Q: The target is an SCP2 domain-containing protein from Verrucomicrobiota: MNALETLIAEAATRRLGGAGRVTALTLGTEDVDVTVELDGQPAPVSFRAEGLRWSVQGGDFRLTFAAARCSLPWLHALLQAWAEKTGRTVTFPDELRFLPLKLRLRRAD

The starting antibody Fv, numbered sequentially along each chain, is: VH: QVQLVQSGAEVKKPGSSVKVSCKASGYTFTDYSINWVRQAPGQGLEWMGRVLPSKGVIDYAEKFKKRVTITADKSTSTAYMELSSLRSEDTAVYYCARRDYSPSFKEYWGQGTLVTVSS VL: EIVLTQSPDFQSVTPKEKVTITCSANSALITMYWYQQKPDQSPKLWVHGVDELASGVPSRFSGSGSGTDFTLTINSLEAEDAATYYCHHNDGGKWTFGGGTKVEIK

Backbone model:
């Protein structure tokens, strides 16, 4: 993992709140692969998001994706339901800490 | 609507170079990667590299890294793949391709460019 | 480095019978793509996201798999399905292809 990928992996691990740890992360220009060791799972769980784009709207940093997948079937089903409910969008208050992501990822049209 | 139109077939001698063009139309050229894939006669598909013009990102397959140069000209919406030090095993059809991750998930391929390397 | 191994290299199958093509990866993957290619044509995206058919692909095709093992199935072979099929994976922007499986009508 490069420096940016390490920072993202550490931030993602903190968001898991002790339920697991991100052990690998590969960030492309419009995709990401993540491997997570989750408590209670005998094997690592993998995630992939495709078609990642960013935008800023009303002071919010938005990440949109076209598809998201998970290696664990029941969690994959929950991920699909969540993606539909959220409109394939994750939103944060915009902060300078997102600048490296803005430079790496494709901006939304 | 979306089109990738490649340059015509070429015959080359060993040791020379070839530069294949891929002219894009029907979309914002700088926003999508162009991938280069080749296929030797009767053989499988082999990825060579890609360019994403808006971010200046260029990736090469390790096998070709020392001999391939992939570029993009934003003013003409054209991507280029140049392969140097040609050998007979470089005889192949060379394709450019664009992957669109939009909800419909579409992919567009050029018509292919035959490069023949013979003494 | 991701390596994809397809099996079989070649199948000759009676019309209306089932075709099964396998793709084995050297490490666990969560996405797989499939291409169809006919002679003298560019490859066409056939399946994406393991199991999602590309636009215009007949419902007799299906993709499945997880971990290291992925499958493309044609449940009732039609004449127009004679082609070479490739599995494909995108690893952080780097593309990998399987060796291909040629399917012919017996």
């Amino acid at each position: 993992m490069n420096a940016l990928e390490t920072l993202i992996a550490e931030a993602a691990t903190r968001r898991l709140g002790g339920a697991g740890r991100v052990t690998a992360l590969t960030l492309g220009t419009e995709d990401v692969d993540v491997t997570v060791e989750l408590d209670g799972q005998p094997a690592p769980v993998s995630f992939r998001a495709e078609g990642l784009r960013w935008s800023v709207q009303g002071g919010d940093f938005r990440l949109t994706f076209a598809a998201a997948r998970c290696s664990l079937p029941w969690l994959h089903a929950l991920l699909q339901a969540w993606a539909e409910k959220t409109g394939r969008t994750v939103t944060f208050p915009d902060e300078l800490r997102f600048l490296p992501l803005k430079l790496r990822l494709r901006r939304a049209d | 609507q979306v089109q990738l139109v490649q340059s015509g077939a070429e015959v080359k001698k060993p040791g020379s170079s070839v530069k294949v063009s891929c002219k894009a139309s029907g979309y914002t050229f700088t926003d999508y990667s162009i991938n280069w894939v080749r296929q030797a006669p009767g053989q499988g598909l082999e990825w060579m590299g890609r360019v994403l013009p808006s971010k200046g990102v260029i990736d090469y397959a390790e096998k070709f890294k020392k001999r391939v140069t992939i570029t993009a000209d934003k003013s003409t919406s054209t991507a280029y793949m140049e392969l140097s030090s040609l050998r007979s095993e470089d005889t192949a059809v060379y394709y450019c391709a664009r992957r669109d991750y939009s909800p419909s998930f579409k992919e567009y391929w050029g018509q292919g460019t035959l490069v023949t390397v013979s003494s | 480095e991701i390596v994809l191994t397809q099996s079989p290299d070649f199948q000759s199958v009676t019309p209306k019978e089932k075709v099964t093509i396998t793709c084995s990866a050297n490490s666990a993957l969560i996405t797989m793509y499939w291409y169809q290619q006919k002679p003298d044509q560019s490859p066409k995206l056939w399946v994406h996201g393991v199991d999602e058919l590309a636009s215009g692909v007949p419902s007799r095709f299906s993709g499945s798999g997880s971990g290291t093992d992925f499958t493309l199935t044609i449940n009732s072979l039609e004449a127009e399905d004679a082609a070479t099929y490739y599995c494909h994976h995108n690893d952080g922007g780097k593309w990998t292809f399987g060796g291909g499986t040629k399917v012919e009508i017996k």

A: Every structure and outcome here comes from computational prediction, not measurement.

Q: The first step mutates heavy-chain Val57, which rests against target Thr29, to Met. What happens?

A: Binding is predicted to weaken, so the starting design remains the incumbent. The variant cannot be placed reliably on the target, which leaves the cause unclear.

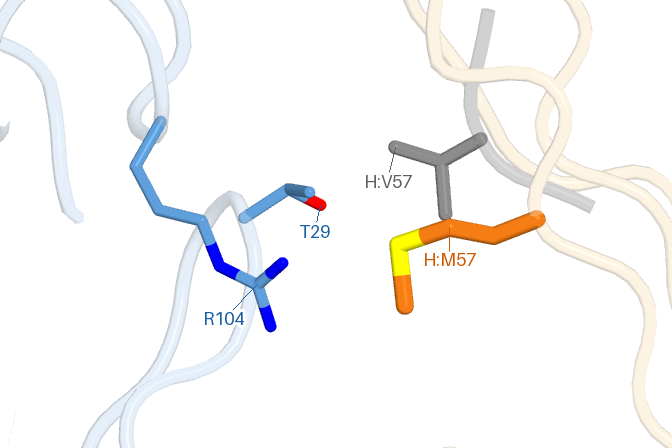
Heavy-chain Val57 to Met beside target Thr29 and Arg104, with the old side chain gray, the new one orange and target residues blue. Throughout, dashed lines are the polar contacts of just the one model drawn; the text counts only contacts that most of the models share.

Q: Light-chain Ile30, in CDR-L1, lies against target Ser46, Phe47, Arg48, Arg69 and Ser71. What about Ile30 to Leu?

A: This is predicted to strengthen binding greatly and becomes the incumbent. Leucine keeps those neighbors, and its backbone gains a hydrogen bond to target Arg69. Light-chain Thr31 also forms hydrogen bonds to target Arg48 and Glu50. Moving the side chain's branch point probably lets the loop settle more snugly.

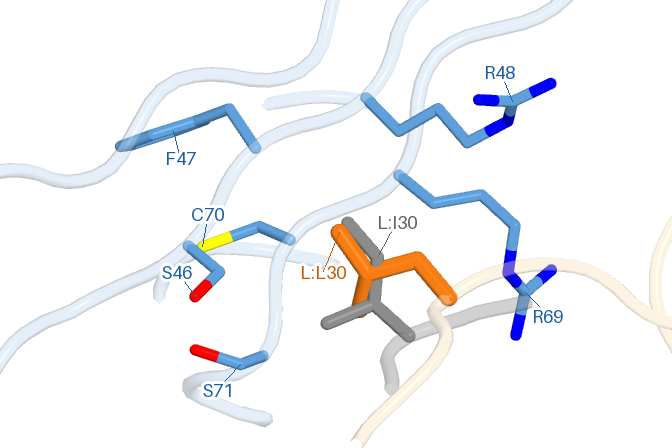
Light-chain Ile30 to Leu among target Ser46, Phe47, Arg48, Arg69, Cys70 and Ser71.

Q: Heavy-chain Asp31 hydrogen-bonds through its backbone to target Arg106 and sits near the similarly charged target Asp109. How does Asp31 to Arg fare?

A: Predicted binding weakens sharply, so Asp stays. Arginine keeps the backbone bond, forms a salt bridge with target Asp109 and bonds to the backbone of target Ala108. However, it also approaches target Arg107, and that repulsion may outweigh the gains.

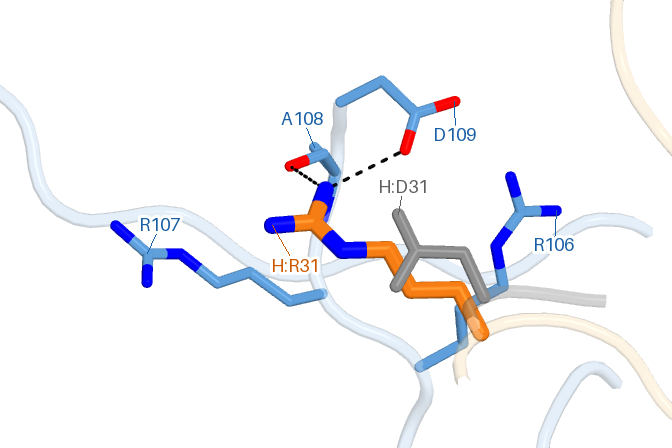
Heavy-chain Asp31 to Arg near target Arg106, Arg107, Ala108 and Asp109.

Q: The next step pairs heavy-chain Leu52 to Pro with light-chain Tyr33 to Lys. The leucine touches target Thr29 and Arg106, while the tyrosine hydrogen-bonds to target Glu50. What follows?

A: The pair is predicted to weaken binding greatly and is dropped. Proline only grazes target Arg106, lysine finds no lasting partner, and heavy-chain Lys55 loses its bonds to the target backbone. Either mutation could be responsible.

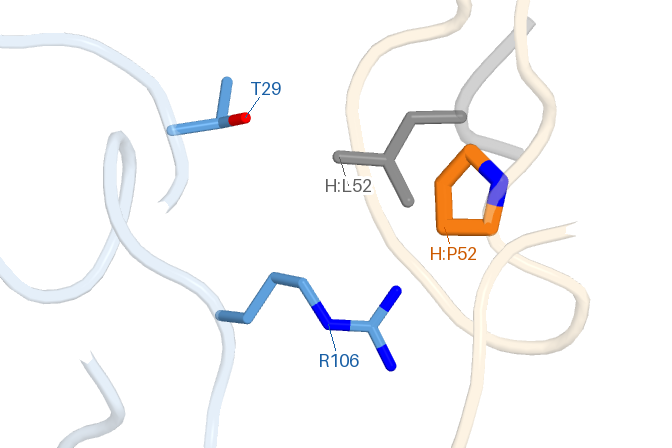
Heavy-chain Leu52 to Pro beside target Thr29 and Arg106.

Q: In CDR-L2, the backbone of light-chain Gly49 hydrogen-bonds to target Arg69. What does Gly49 to Glu do?

A: It is predicted to weaken binding markedly, and the incumbent stands. No dependable bound arrangement emerges, so repulsion from nearby target Glu50 is only a guess.

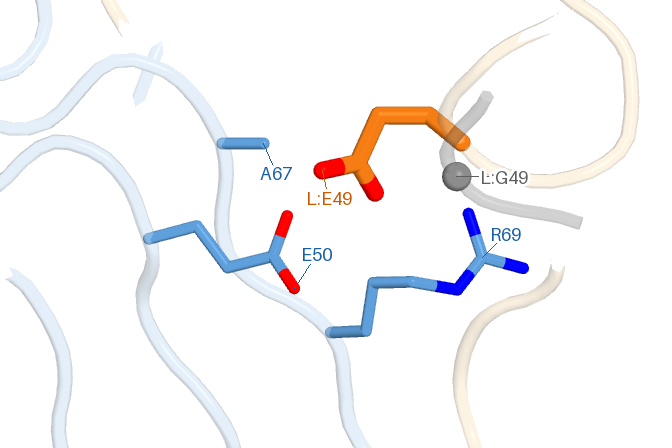
Light-chain Gly49 to Glu near target Glu50, Ala67 and Arg69.

Q: Heavy-chain Tyr32 leans on target Arg106. Heavy-chain Lys55 touches target Leu103 and bonds to the backbone of target Lys102 and Leu105. What about Tyr32 to Glu with Lys55 to Tyr?

A: Together they are predicted to weaken binding, and neither is kept. Glutamate forms salt bridges with target Arg53 and Arg106 but lies near target Glu30. The new tyrosine turns to target Arg106 and Arg107, and heavy-chain Leu52 leaves target Thr29. Charge repulsion or the lost contacts may cost more than the bridges supply.

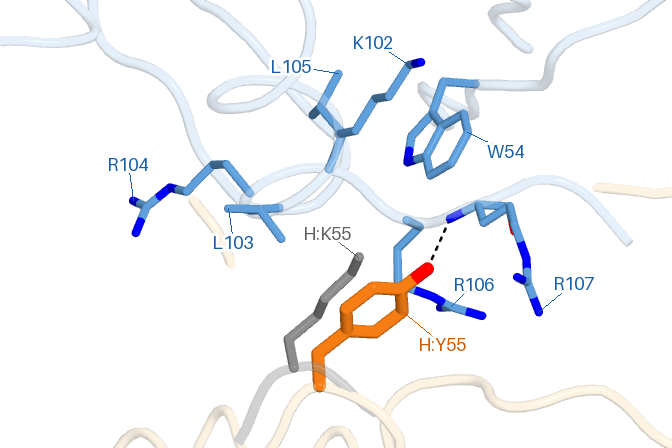
Heavy-chain Lys55 to Tyr beside target Trp54 and Lys102 through Arg107.

Q: Back at light-chain Gly49, with its backbone bond to target Arg69, how does Gly49 to Leu compare?

A: Predicted binding is about the same, so Gly stays. Leucine meets target Ala67, while both that backbone bond and light-chain Val50's contact with target Arg69 disappear. Since a bulky residue is tolerated, glutamate's problem is more likely charge than size.

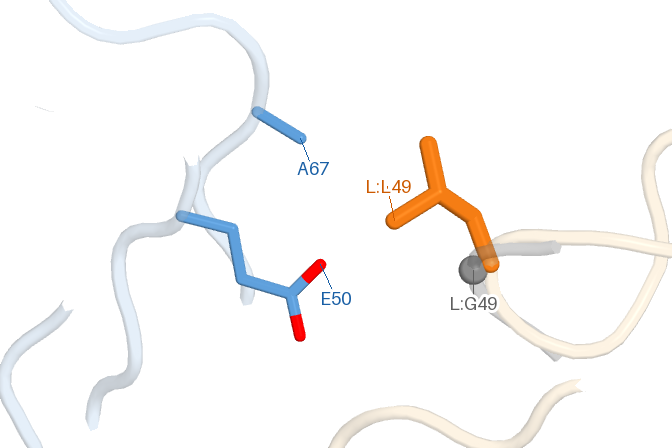
Light-chain Gly49 to Leu near target Glu50 and Ala67.

Q: Light-chain Tyr33 bonds to target Glu50, and the backbone of light-chain Asn90 to target Arg48. What comes of Tyr33 to Pro plus Asn90 to Asp?

A: This step is predicted to weaken binding and is set aside. Proline makes no stable contact, and aspartate keeps the backbone bond but brings negative charge near target Asp31. Light-chain Thr31 also lets go of target Arg48. Any of these could contribute, despite new contacts elsewhere.

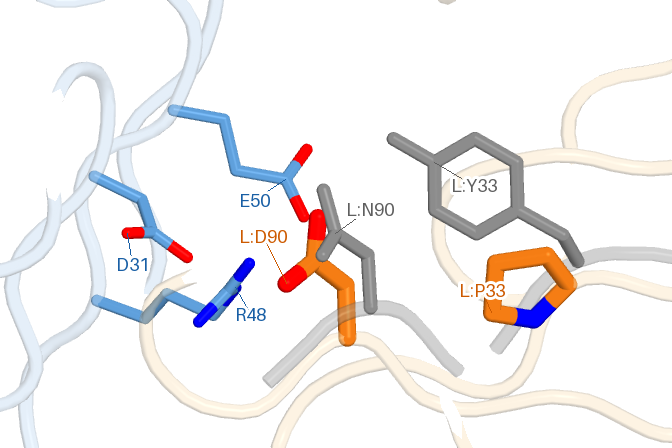
Light-chain Asn90 to Asp and Tyr33 to Pro, with target Asp31, Arg48 and Glu50.

Q: Light-chain Thr31 hydrogen-bonds to both target Arg48 and Glu50. And Thr31 to Asp?

A: A large weakening of binding is predicted, so Thr remains. The modelled complex is too uncertain to read contacts from. Plausibly, a neutral hydroxyl suits these oppositely charged neighbors, whereas a carboxylate repels the glutamate.

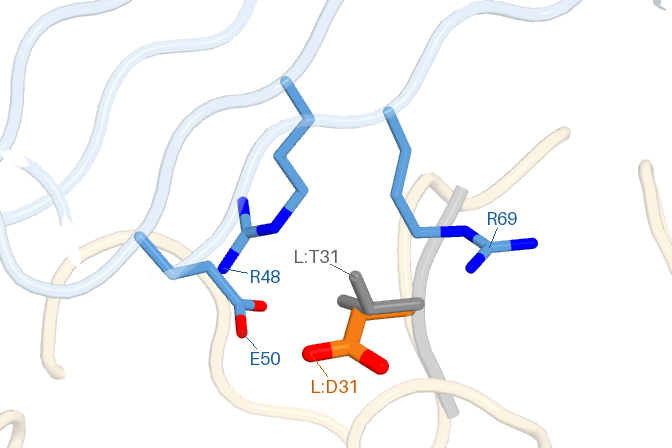
Light-chain Thr31 to Asp, laid onto the earlier design's pose, near target Arg48, Glu50 and Arg69.

Q: Heavy-chain Phe105, in CDR-H3, has no consistent contact with the target. Does Phe105 to Asp matter?

A: It leaves predicted binding essentially unchanged and is not adopted. Aspartate finds no partner either, which probably explains why such different chemistry is tolerated.

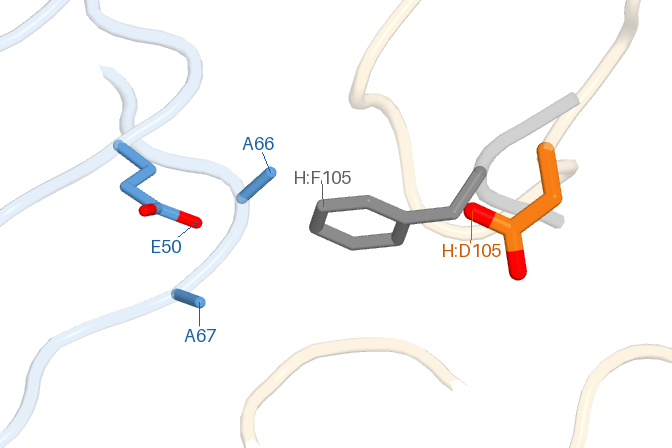
Heavy-chain Phe105 to Asp, with target Glu50, Ala66 and Ala67.

Q: Heavy-chain Asp31 has its backbone bond to target Arg106, and light-chain Val50 touches target Arg69. What about Asp31 to Tyr with Val50 to Arg?

A: The combination is predicted to weaken binding severely, and the incumbent holds. With no trustworthy placement on the target, contacts cannot explain the loss or assign it to either mutation.

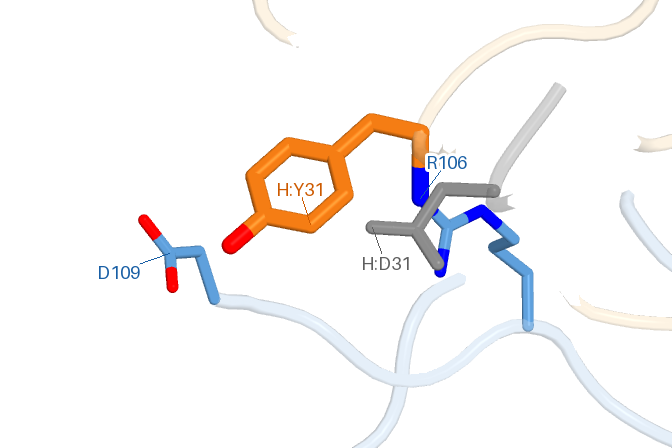
Heavy-chain Asp31 to Tyr near target Arg106 and Asp109.

Q: Light-chain Asp91, in CDR-L3, sits close to target Asp33. What is the effect of Asp91 to Pro?

A: Binding is predicted to strengthen, making this the incumbent. Proline itself only brushes target Asp31 and Arg48. Elsewhere, light-chain His89 reaches target Arg48, light-chain Leu30 reaches target Cys70 and heavy-chain Tyr32 bonds to target Arg106, though some other contacts fade. Relief of charge repulsion is a likely cause, perhaps helped by a stiffer loop.

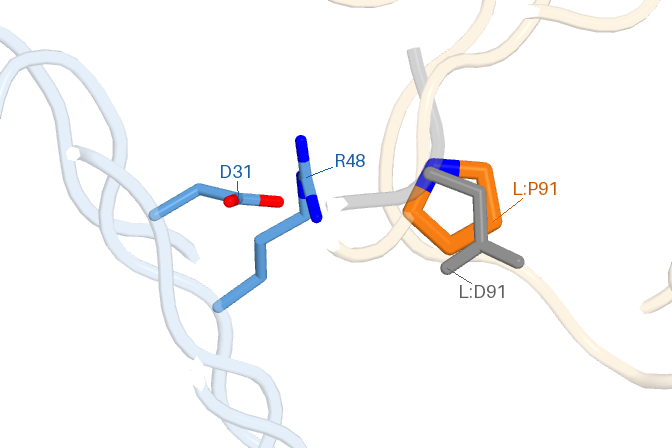
Light-chain Asp91 to Pro beside target Asp31 and Arg48.

Q: Heavy-chain Ser33 has no regular partner on the target. How does Ser33 to Pro do?

A: Predicted binding hardly moves, so the incumbent is unchanged. Proline meets target Glu30, and heavy-chain Asp59 forms a salt bridge with target Arg104. Hydrogen bonds from heavy-chain Tyr32 to target Arg106 and from heavy-chain Lys55 to target Leu105 are lost, so the changes may cancel.

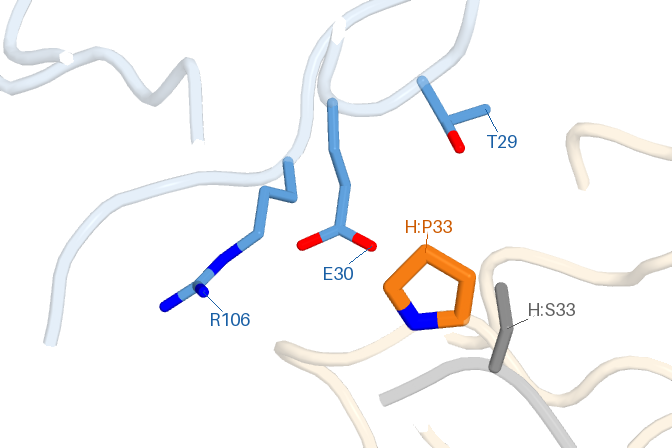
Heavy-chain Ser33 to Pro near target Thr29, Glu30 and Arg106.

Q: And heavy-chain Glu107 to Asp, at a CDR-H3 position with no persistent target contact?

A: No appreciable change in binding is predicted, and Glu stays. The shorter side chain keeps the charge and remains away from the target, so it presumably has little influence.

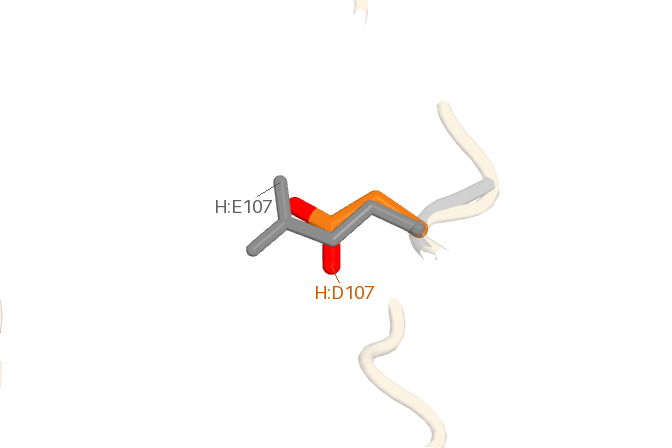
Heavy-chain Glu107 to Asp, with no target residue close enough to show.

Q: Heavy-chain Asp100 lacks a stable contact, and light-chain Gly93 just skims target Asp31. What do Asp100 to Tyr and Gly93 to Arg do together?

A: They are predicted to weaken binding greatly and are discarded. Tyrosine stays unengaged. Arginine forms a salt bridge with target Glu5 and touches target Thr26, but comes near target Arg104. Lost hydrogen bonds include heavy-chain Arg50 to target Thr29 and light-chain Thr31 to target Glu50. The arginine's bulk and charge may shift the binder, although its effect is not isolated.

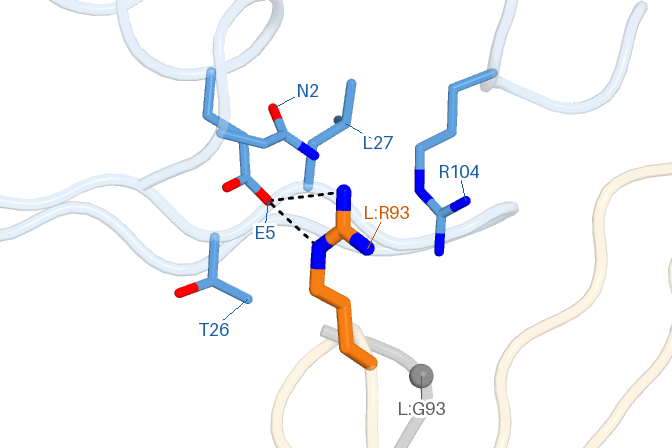
Light-chain Gly93 to Arg, with the old binder laid onto the new pose, near target Glu5, Thr26 and Arg104.

Q: Heavy-chain Ser33 is still unengaged, while heavy-chain Lys55 touches target Arg106 and bonds to the backbone of target Lys102 and Leu105. What about Ser33 to Pro with Lys55 to Ser?

A: This pair is predicted to strengthen binding and becomes the incumbent. Proline nestles against target Glu30 and Arg106, and serine hydrogen-bonds to the backbone of target Leu103. Salt bridges join heavy-chain Asp31 to target Arg107 and heavy-chain Asp59 to target Arg104. Proline alone makes little difference, so serine appears to matter, by itself or in combination. A small, neutral side chain may suit this arginine-rich stretch better than lysine.

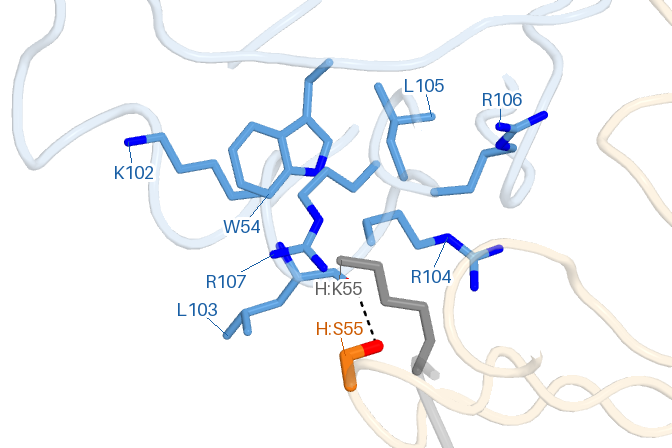
Heavy-chain Lys55 to Ser beside target Trp54 and Lys102 through Arg107.

Q: The backbone of light-chain Gly92 bonds to target Asp33. What does Gly92 to Ala bring?

A: Predicted binding stays about level, and Gly is retained. Alanine keeps the bond and touches target Thr26, Leu27 and Asp31 through Asp33. The loss of hydrogen bonds from light-chain Asn90 to target Arg48 and light-chain Gly93 to target Asp31 may offset that packing.

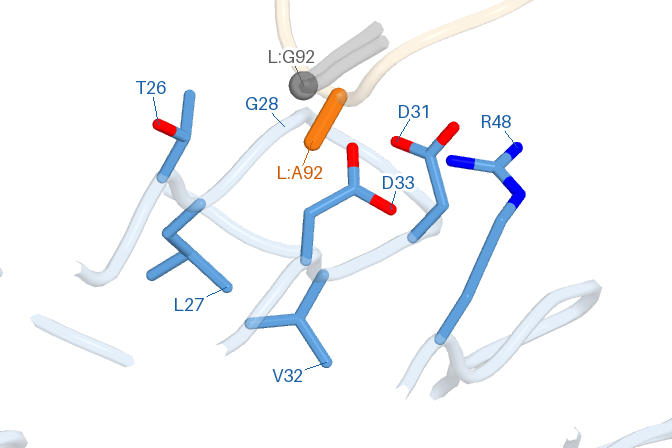
Light-chain Gly92 to Ala among target Thr26, Leu27, Asp31, Val32, Asp33 and Arg48.

Q: Which design comes out best overall?

A: The one carrying light-chain Ile30 to Leu and Asp91 to Pro, with heavy-chain Ser33 to Pro and Lys55 to Ser. Together these are predicted to strengthen binding greatly over the start. Its sequence is: VH: QVQLVQSGAEVKKPGSSVKVSCKASGYTFTDYPINWVRQAPGQGLEWMGRVLPSSGVIDYAEKFKKRVTITADKSTSTAYMELSSLRSEDTAVYYCARRDYSPSFKEYWGQGTLVTVSS VL: EIVLTQSPDFQSVTPKEKVTITCSANSALLTMYWYQQKPDQSPKLWVHGVDELASGVPSRFSGSGSGTDFTLTINSLEAEDAATYYCHHNPGGKWTFGGGTKVEIK

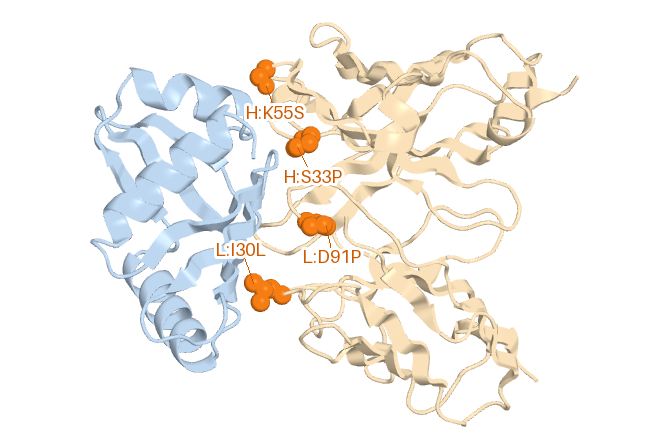
The whole final complex, with the target pale blue, the binder pale orange and side chains that differ from the start as orange spheres.

Q: What does this target want from a binder?

A: On the light chain, the predictions favor leucine at 30, against target Ser46 through Arg48 and Arg69 through Ser71. They favor keeping the neutral hydroxyls of light-chain Thr31 and Tyr33 near target Glu50, though the tyrosine is only replaced in paired mutations. In CDR-L3, they prefer proline to aspartate at 91, followed by small residues whose backbones reach target Asp31 and Asp33.

On the heavy chain, they favor Pro33 together with a small, polar Ser55. In the best model, heavy-chain Asp31 and Asp59 pair with target Arg107 and Arg104, heavy-chain Tyr32 and Leu52 lie against target Arg106, and the unvaried heavy-chain Tyr101 covers target Glu30, Glu50 and Gly51.

The predictions disfavor acidic residues at light-chain 31 and 49, and arginine at heavy-chain 31 and possibly light-chain 93. Because this surface mixes positive and negative residues, a side chain that gains a salt bridge can also meet a like charge, and extra contacts alone do not ensure stronger predicted binding.